Scientist: What is the target?

Colleague: A GyrI-like domain-containing protein from an unclassified Acutalibacter, possibly just one domain of it. The site spans helices, strands and loops, mixing hydrophobic and charged side chains.

Scientist: Here is the target: MLTENAVIERVHLDTPIYMTGLSLVSSGLPPAFESLGLLWDRFHNNGSIPYTVDPPVEIGVSINNKDYLVGCQTFIQGQGSGLTSFTIPVGDYIKGSFSAGSFGELVDERLQTIWEDISRWAGEHGIVLSDSFSVEVYPQNTVDLERPEMYCLCPIKGTDL

And the starting design, a 63-residue minibinder: SLPDARALLHAAQIFGGDPEILRSLIEKIEGHGIDFSNPENLTPEERRLYRAYERIKRKLARL

Co-folded model of the target and the binder:
């Protein structure tokens, strides 16, 4: 098995991360693989979102294994009409960071294995993970880099919505 | 037209704690009737789908 070198570490988030975007539930889309691309397409066609951080950061959040929210990180809580806002809470997380030789490789190969790496690392360290949500963080402009990077956050039990 | 292996794996990540959704992803793959018994005879697209299929089955088995 070709295993990418990912950095898995316990981190504490001492300030919340705000985001605003669209969710499957609020968009009337079922929890199915066909809905994911549709959601991202709708989000990218939605127009500008106020208070987005610079450089832009996109975020995906799985909520209760049923909803998926896609959006931009904002520096304050979002207030957009027809949009969904979410706050990634203060607390303890397992962070999985990884890179690849292209954005396609990043999302097709590395993103798909990171959760197994996080779960294994947590088990080896006696850490119980929360199943209430999970976070994918996509730094913008990564396509301009020779080695795009991203990270995921998995909450530790006790860090809950 | 085969389903996108990337999208299937991403869905399996997003909904990975829901056995009914994982089973529906597995059934979507199986519905195409691909013979996975000899992986060296698969096209590159079919091989990607086979890898996704095996990974999703392992994830379901761990629930």
């Amino acid at each position: 098995m070709l295993t990418e070198n990912a950095v898995i570490e316990r981190v504490h988030l001492d300030t919340p991360i705000y985001m605003t975007g669209l969710s499957l539930v609020s968009s009337g889309l079922p929890p199915a693989f066909e809905s994911l691309g549709l959601l991202w397409d709708r989000f990218h066609n939605n127009g500008s979102i106020p208070y987005t951080v610079d450089p832009p950061v996109e975020i995906g959040v799985s909520i209760n294994n049923k909803d998926y929210l896609v959006g931009c990180q904002t520096f304050i809580q979002g207030q957009g009409s027809g949009l969904t806002s979410f706050t990634i809470p203060v607390g303890d997380y397992i962070k999985g960071s990884f890179s690849a030789g292209s954005f396609g490789e990043l999302v097709d190969e590395r993103l798909q294995t990171i959760w197994e790496d996080i779960s294994r690392w947590a088990g080896e360290h006696g850490i119980v993970l929360s199943d209430s949500f999970s976070v994918e963080v996509y730094p913008q402009n990564t396509v301009d880099l020779e080695r795009p990077e991203m990270y995921c956050l998995c909450p530790i039990k006790g860090t809950d919505l | 037209s085969l389903p996108d292996a990337r999208a299937l794996l991403h869905a399996a990540q997003i909904f990975g704690g829901d056995p009914e959704i994982l089973r529906s992803l597995i059934e979507k793959i199986e519905g195409h009737g691909i013979d996975f018994s000899n992986p060296e005879n698969l096209t590159p697209e079919e091989r990607r789908l086979y890898r996704a299929y095996e990974r999703i089955k392992r994830k379901l088995a761990r629930l």

Colleague: All structures and binding outcomes here are computed, not measured. Each mutant is compared with the baseline, the best design so far.

Scientist: Will the target be bound less tightly after Gly16Lys and Gly17Asn in the binder?

Colleague: Yes, far less tightly, the prediction says. In the loop after helix 1, Gly16 grazes the target's Asn65 and Gly17 makes a backbone hydrogen bond to it. The mutant cannot be placed reliably. Perhaps the turn needs glycine's flexibility at 17, but the substitutions come together.

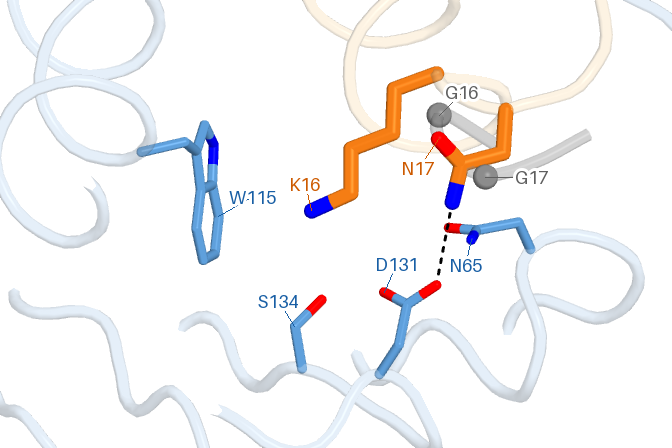
Gly16Lys and Gly17Asn near target Asn65 and Asp131, with old side chains gray, new ones orange and target residues blue. Dashes in these pictures mark polar contacts in a single prediction; the text counts only contacts that most of the models share.

Scientist: Does the Ile14Ala mutant hold on more tightly?

Colleague: Seemingly not; its predicted grip loosens greatly. Ile14, in helix 1, rests against the target's Leu36, Ser62 and Tyr68. Alanine yields no dependable pose, probably because a methyl group cannot fill that space.

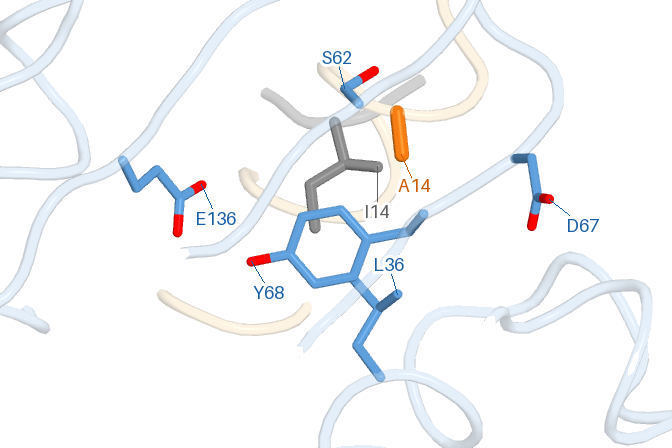
Ile14Ala with target Leu36, Ser62 and Tyr68.

Scientist: Which direction does affinity move with Ala7Trp and Arg55His?

Colleague: Upward, as modelled, making this the baseline. In helix 1, Ala7 hardly reaches the target's Phe33 and Leu36, whereas tryptophan lies against both, plus Gly37 and Trp40, plausibly covering spare hydrophobic surface. In helix 3, His55 hydrogen-bonds to the target's Glu116, which arginine only brushed. Either substitution could be responsible.

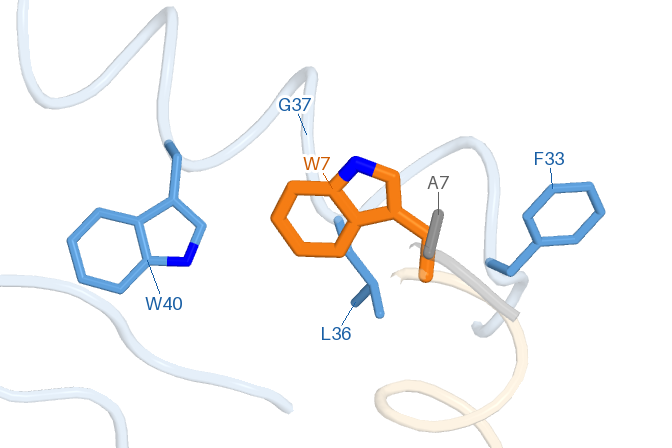
Ala7Trp with target Phe33, Leu36, Gly37 and Trp40.

Scientist: Weaker or stronger: the binder with Phe15Leu and Arg51Ala?

Colleague: Much weaker in the prediction, with no trustworthy pose. Phe15, in helix 1, nestles among the target's Leu24, Pro31, Ala32, Leu36 and Lys66, while Arg51 in helix 3 has no lasting contact. That makes the lost ring the likelier cause.

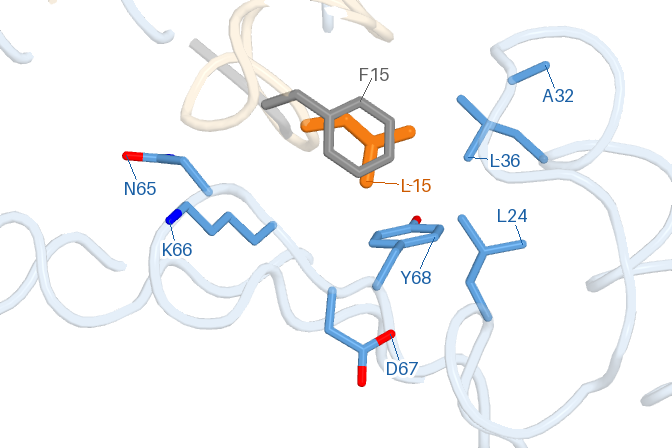
Phe15Leu with target Leu24, Ala32, Leu36 and Lys66.

Scientist: Is Gln13Met with Phe15Tyr beneficial, detrimental or neutral?

Colleague: Predicted to be severely detrimental, and the placement is uncertain. Gln13, in helix 1, normally leans on the target's Trp115. Tyrosine keeps the ring at 15 but adds a hydroxyl that may not suit the largely nonpolar pocket, though methionine could share the blame.

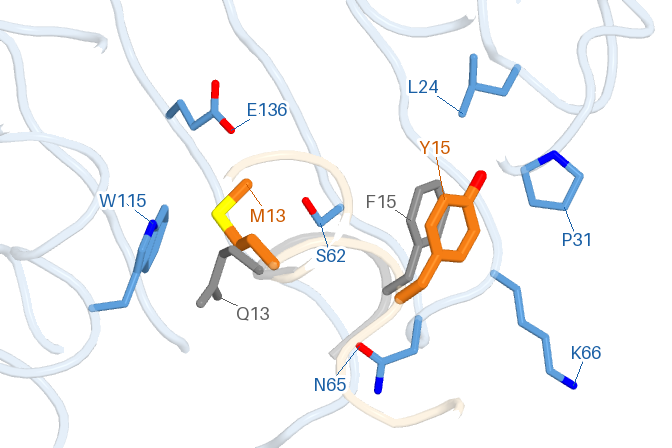
Gln13Met and Phe15Tyr with target Leu24, Pro31, Lys66 and Trp115.

Scientist: Your verdict on Gly16Lys with Leu25Met: a help, a hindrance or neither?

Colleague: A predicted help, and both carry forward. Lys16 forms a salt bridge with the target's Asp131, out of glycine's reach. Met25, in helix 2, touches the target's Phe33 just as leucine does. The credit can't be divided, but lysine's acceptance here points to Gly17Asn in the earlier loss.

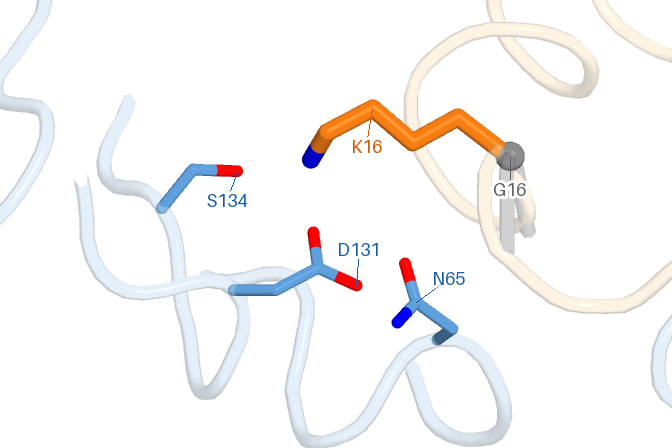
Gly16Lys with target Asn65 and Asp131.

Scientist: Will binding be less tight after Leu8Phe and Phe15Ile?

Colleague: Yes, far less by the computation, which settles on no convincing pose. Leu8, in helix 1, sits against the target's Phe33. A ring there might crowd it, or branched isoleucine might fit Phe15's pocket poorly.

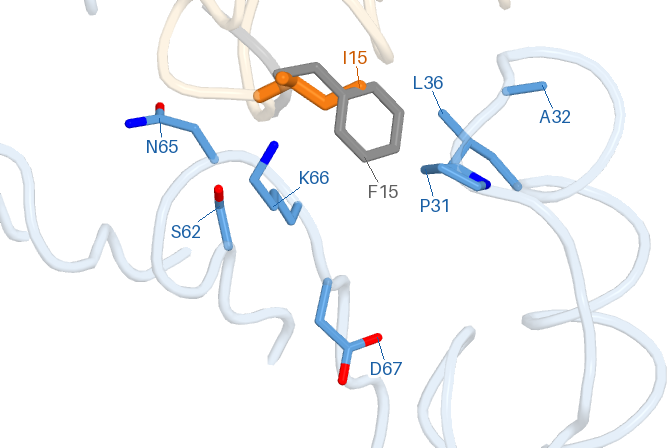
Phe15Ile, laid onto the earlier design's pose, with target Pro31, Ala32, Leu36 and Lys66.

Scientist: Does Ala11Ser hold the target more tightly?

Colleague: Seemingly not; the modelled grip loosens. This helix 1 position meets the target's Phe33 with either residue, so contacts don't explain it. Burying a hydroxyl may be costly, and serine favors helices less than alanine.

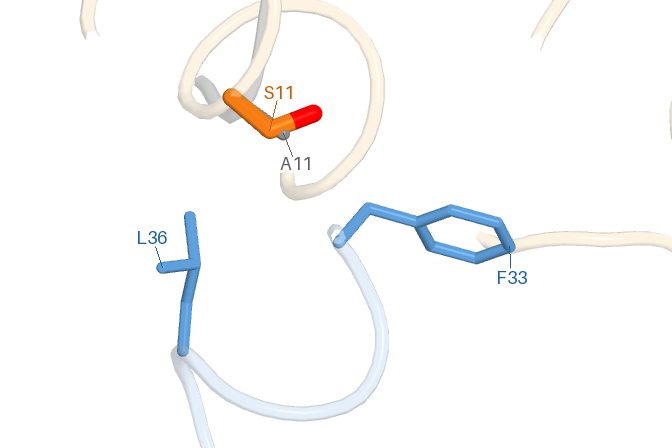
Ala11Ser with target Phe33 and Leu36.

Scientist: Where does affinity go with His10Asp and Phe15Leu?

Colleague: Steeply downward in the prediction, with no reliable pose. His10, in helix 1, touches the target's Leu36 and hydrogen-bonds to Glu136 and, through backbone, Gln112. Aspartate might be repelled by Glu136, but losing Phe15 could suffice.

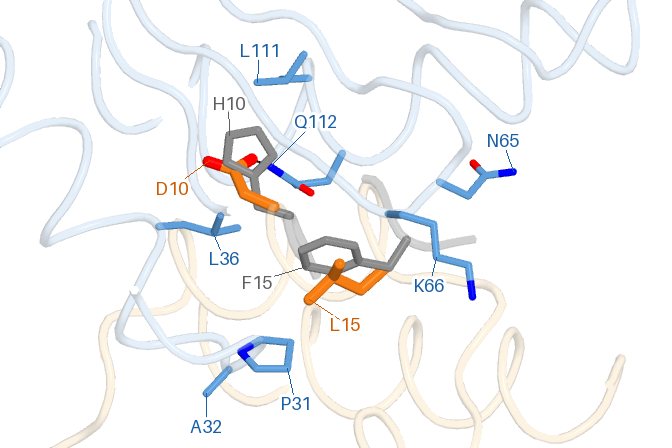
His10Asp and Phe15Leu with target Leu36, Lys66, Leu111 and Gln112.

Scientist: Weaker or stronger with Lys16Ala?

Colleague: Neither, as computed, so the baseline stands. The loop loses its salt bridge to the target's Asp131, and alanine merely skims Asn65. The bridge therefore seems dispensable, and the earlier gain may come from Met25 or simply from replacing glycine.

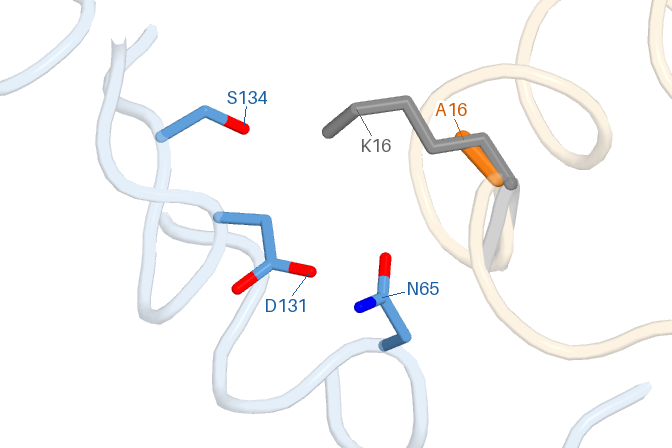
Lys16Ala with target Asn65 and Asp131.

Scientist: Choose a label for Gln13Arg with Ile14Val.

Colleague: Neutral for predicted binding, and neither is kept. Arg13 stays on the target's Trp115 and adds a hydrogen bond to Ser134. Val14 retains Tyr68 but lets go of Leu36 and Ser62. Gain and loss may cancel, or valine may be bulky enough where alanine is not.

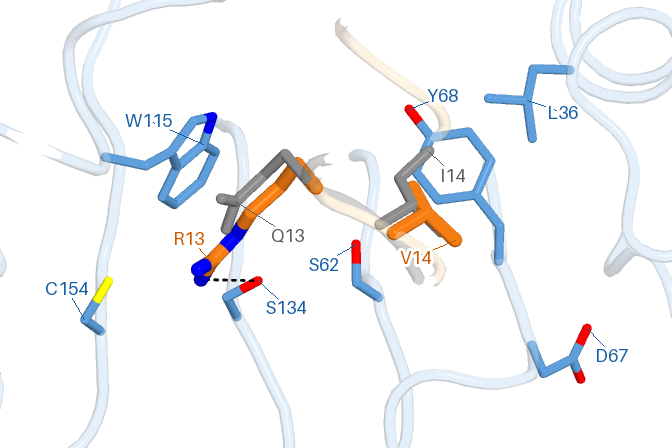
Gln13Arg and Ile14Val with target Leu36, Tyr68, Trp115 and Ser134.

Scientist: Does Lys28His help or hinder?

Colleague: Neither, really, in the model, so lysine stays. At this helix 2 position, histidine keeps the contact with the target's Phe33 but gives up the salt bridge to Glu34, suggesting that charge pair adds little.

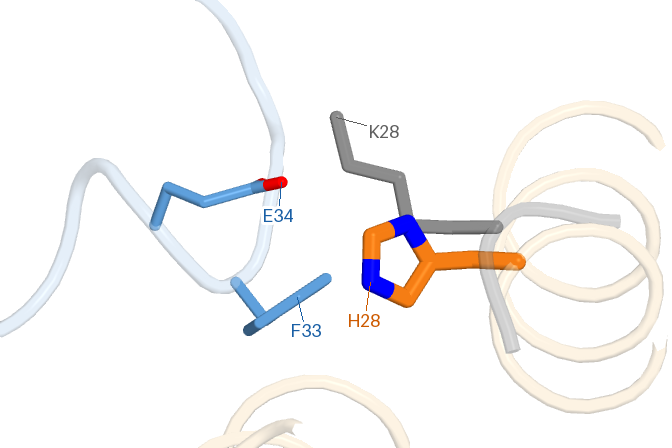
Lys28His with target Phe33 and Glu34.

Scientist: Is the target bound less tightly after Lys16Val and Ile21Phe?

Colleague: Yes, predicted binding drops sharply. Valine loses the bridge to the target's Asp131, but so does the harmless alanine. In helix 2, Ile21 touches the target's Pro31, whereas phenylalanine moves to Ala32, which the binder's Phe15 then loses. The new ring may disturb Phe15, or valine may strain the loop.

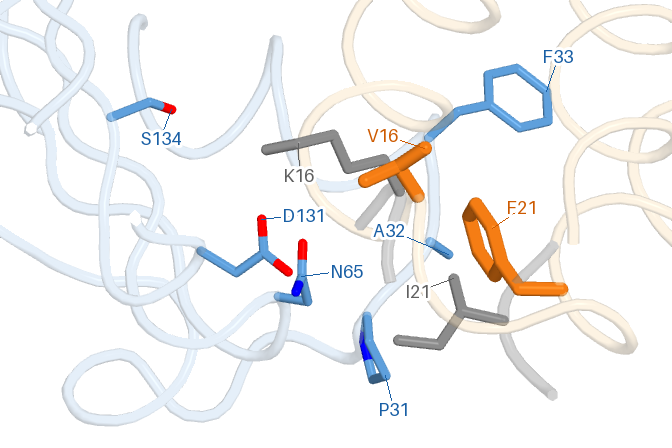
Lys16Val and Ile21Phe with target Pro31, Ala32, Asn65 and Asp131.

Scientist: Does Phe15Leu alone grip more tightly?

Colleague: Seemingly not; the computed grip is far looser. Leucine keeps the target's Leu24 and Lys66 and picks up Asp67, but leaves Pro31 and Ala32. The binder's Asp18 also loses its salt bridge to Lys66. New backbone hydrogen bonds to the target's Asn65 don't compensate. Apparently it takes the broad ring to span this pocket.

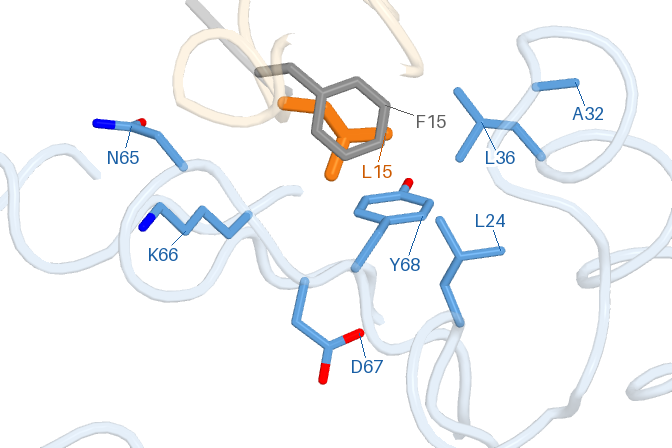
Phe15Leu with target Leu24, Ala32, Lys66 and Asp67.

Scientist: Which way does affinity move with Ala11Met and Ile21Trp?

Colleague: Far downward, the prediction says. Met11 leaves the target's Phe33 for Pro31, Ala32 and Leu36, while Trp21 stays on Pro31 and hydrogen-bonds to its backbone. The binder's Phe15 again loses Ala32, so either larger residue may be intruding on its space.

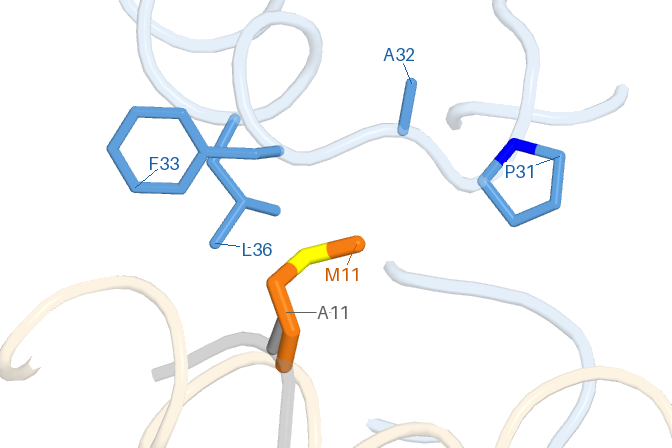
Ala11Met with target Pro31, Ala32, Phe33 and Leu36.

Scientist: Weaker or stronger with His10Met?

Colleague: Stronger, as predicted, and it becomes the baseline. Methionine gives up histidine's hydrogen bonds and its contact with the target's Leu36, and settles against Leu111. A flexible nonpolar chain probably suits this spot better than a polar ring that must shed water to enter.

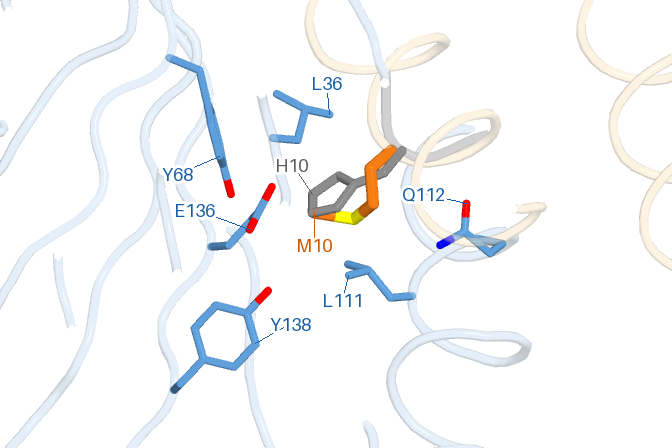
His10Met with target Leu36, Leu111, Gln112 and Glu136.

Scientist: Which design is best overall?

Colleague: That one, carrying Ala7Trp, His10Met, Gly16Lys, Leu25Met and Arg55His. It is predicted to bind far better than the start, with a confidently modelled interface: SLPDARWLLMAAQIFKGDPEILRSMIEKIEGHGIDFSNPENLTPEERRLYRAYEHIKRKLARL

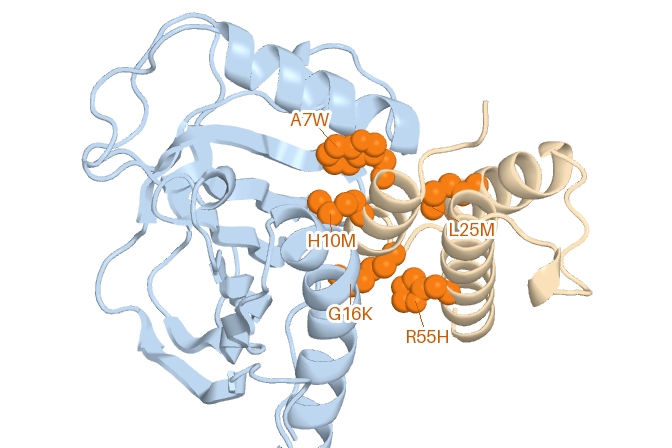
The final complex, target pale blue and binder pale orange, with side chains that differ from the start as orange spheres.

Scientist: So what does this target want from a binder?

Colleague: The predictions favor a hydrophobic face on helix 1: phenylalanine at 15, a branched nonpolar residue at 14, alanine at 11 and methionine at 10. Trp7 and His55 are favored as a pair, and Met25 is worth keeping, though none is tested alone. The salt bridges from Lys16 and Lys28 look optional.

They disfavor leucine at 15, alanine at 14 and serine at 11. On evidence from paired substitutions only, also avoid other replacements for Phe15, changing Gly17, and adding bulk at 11 or 21, beside the target's Pro31 and Ala32.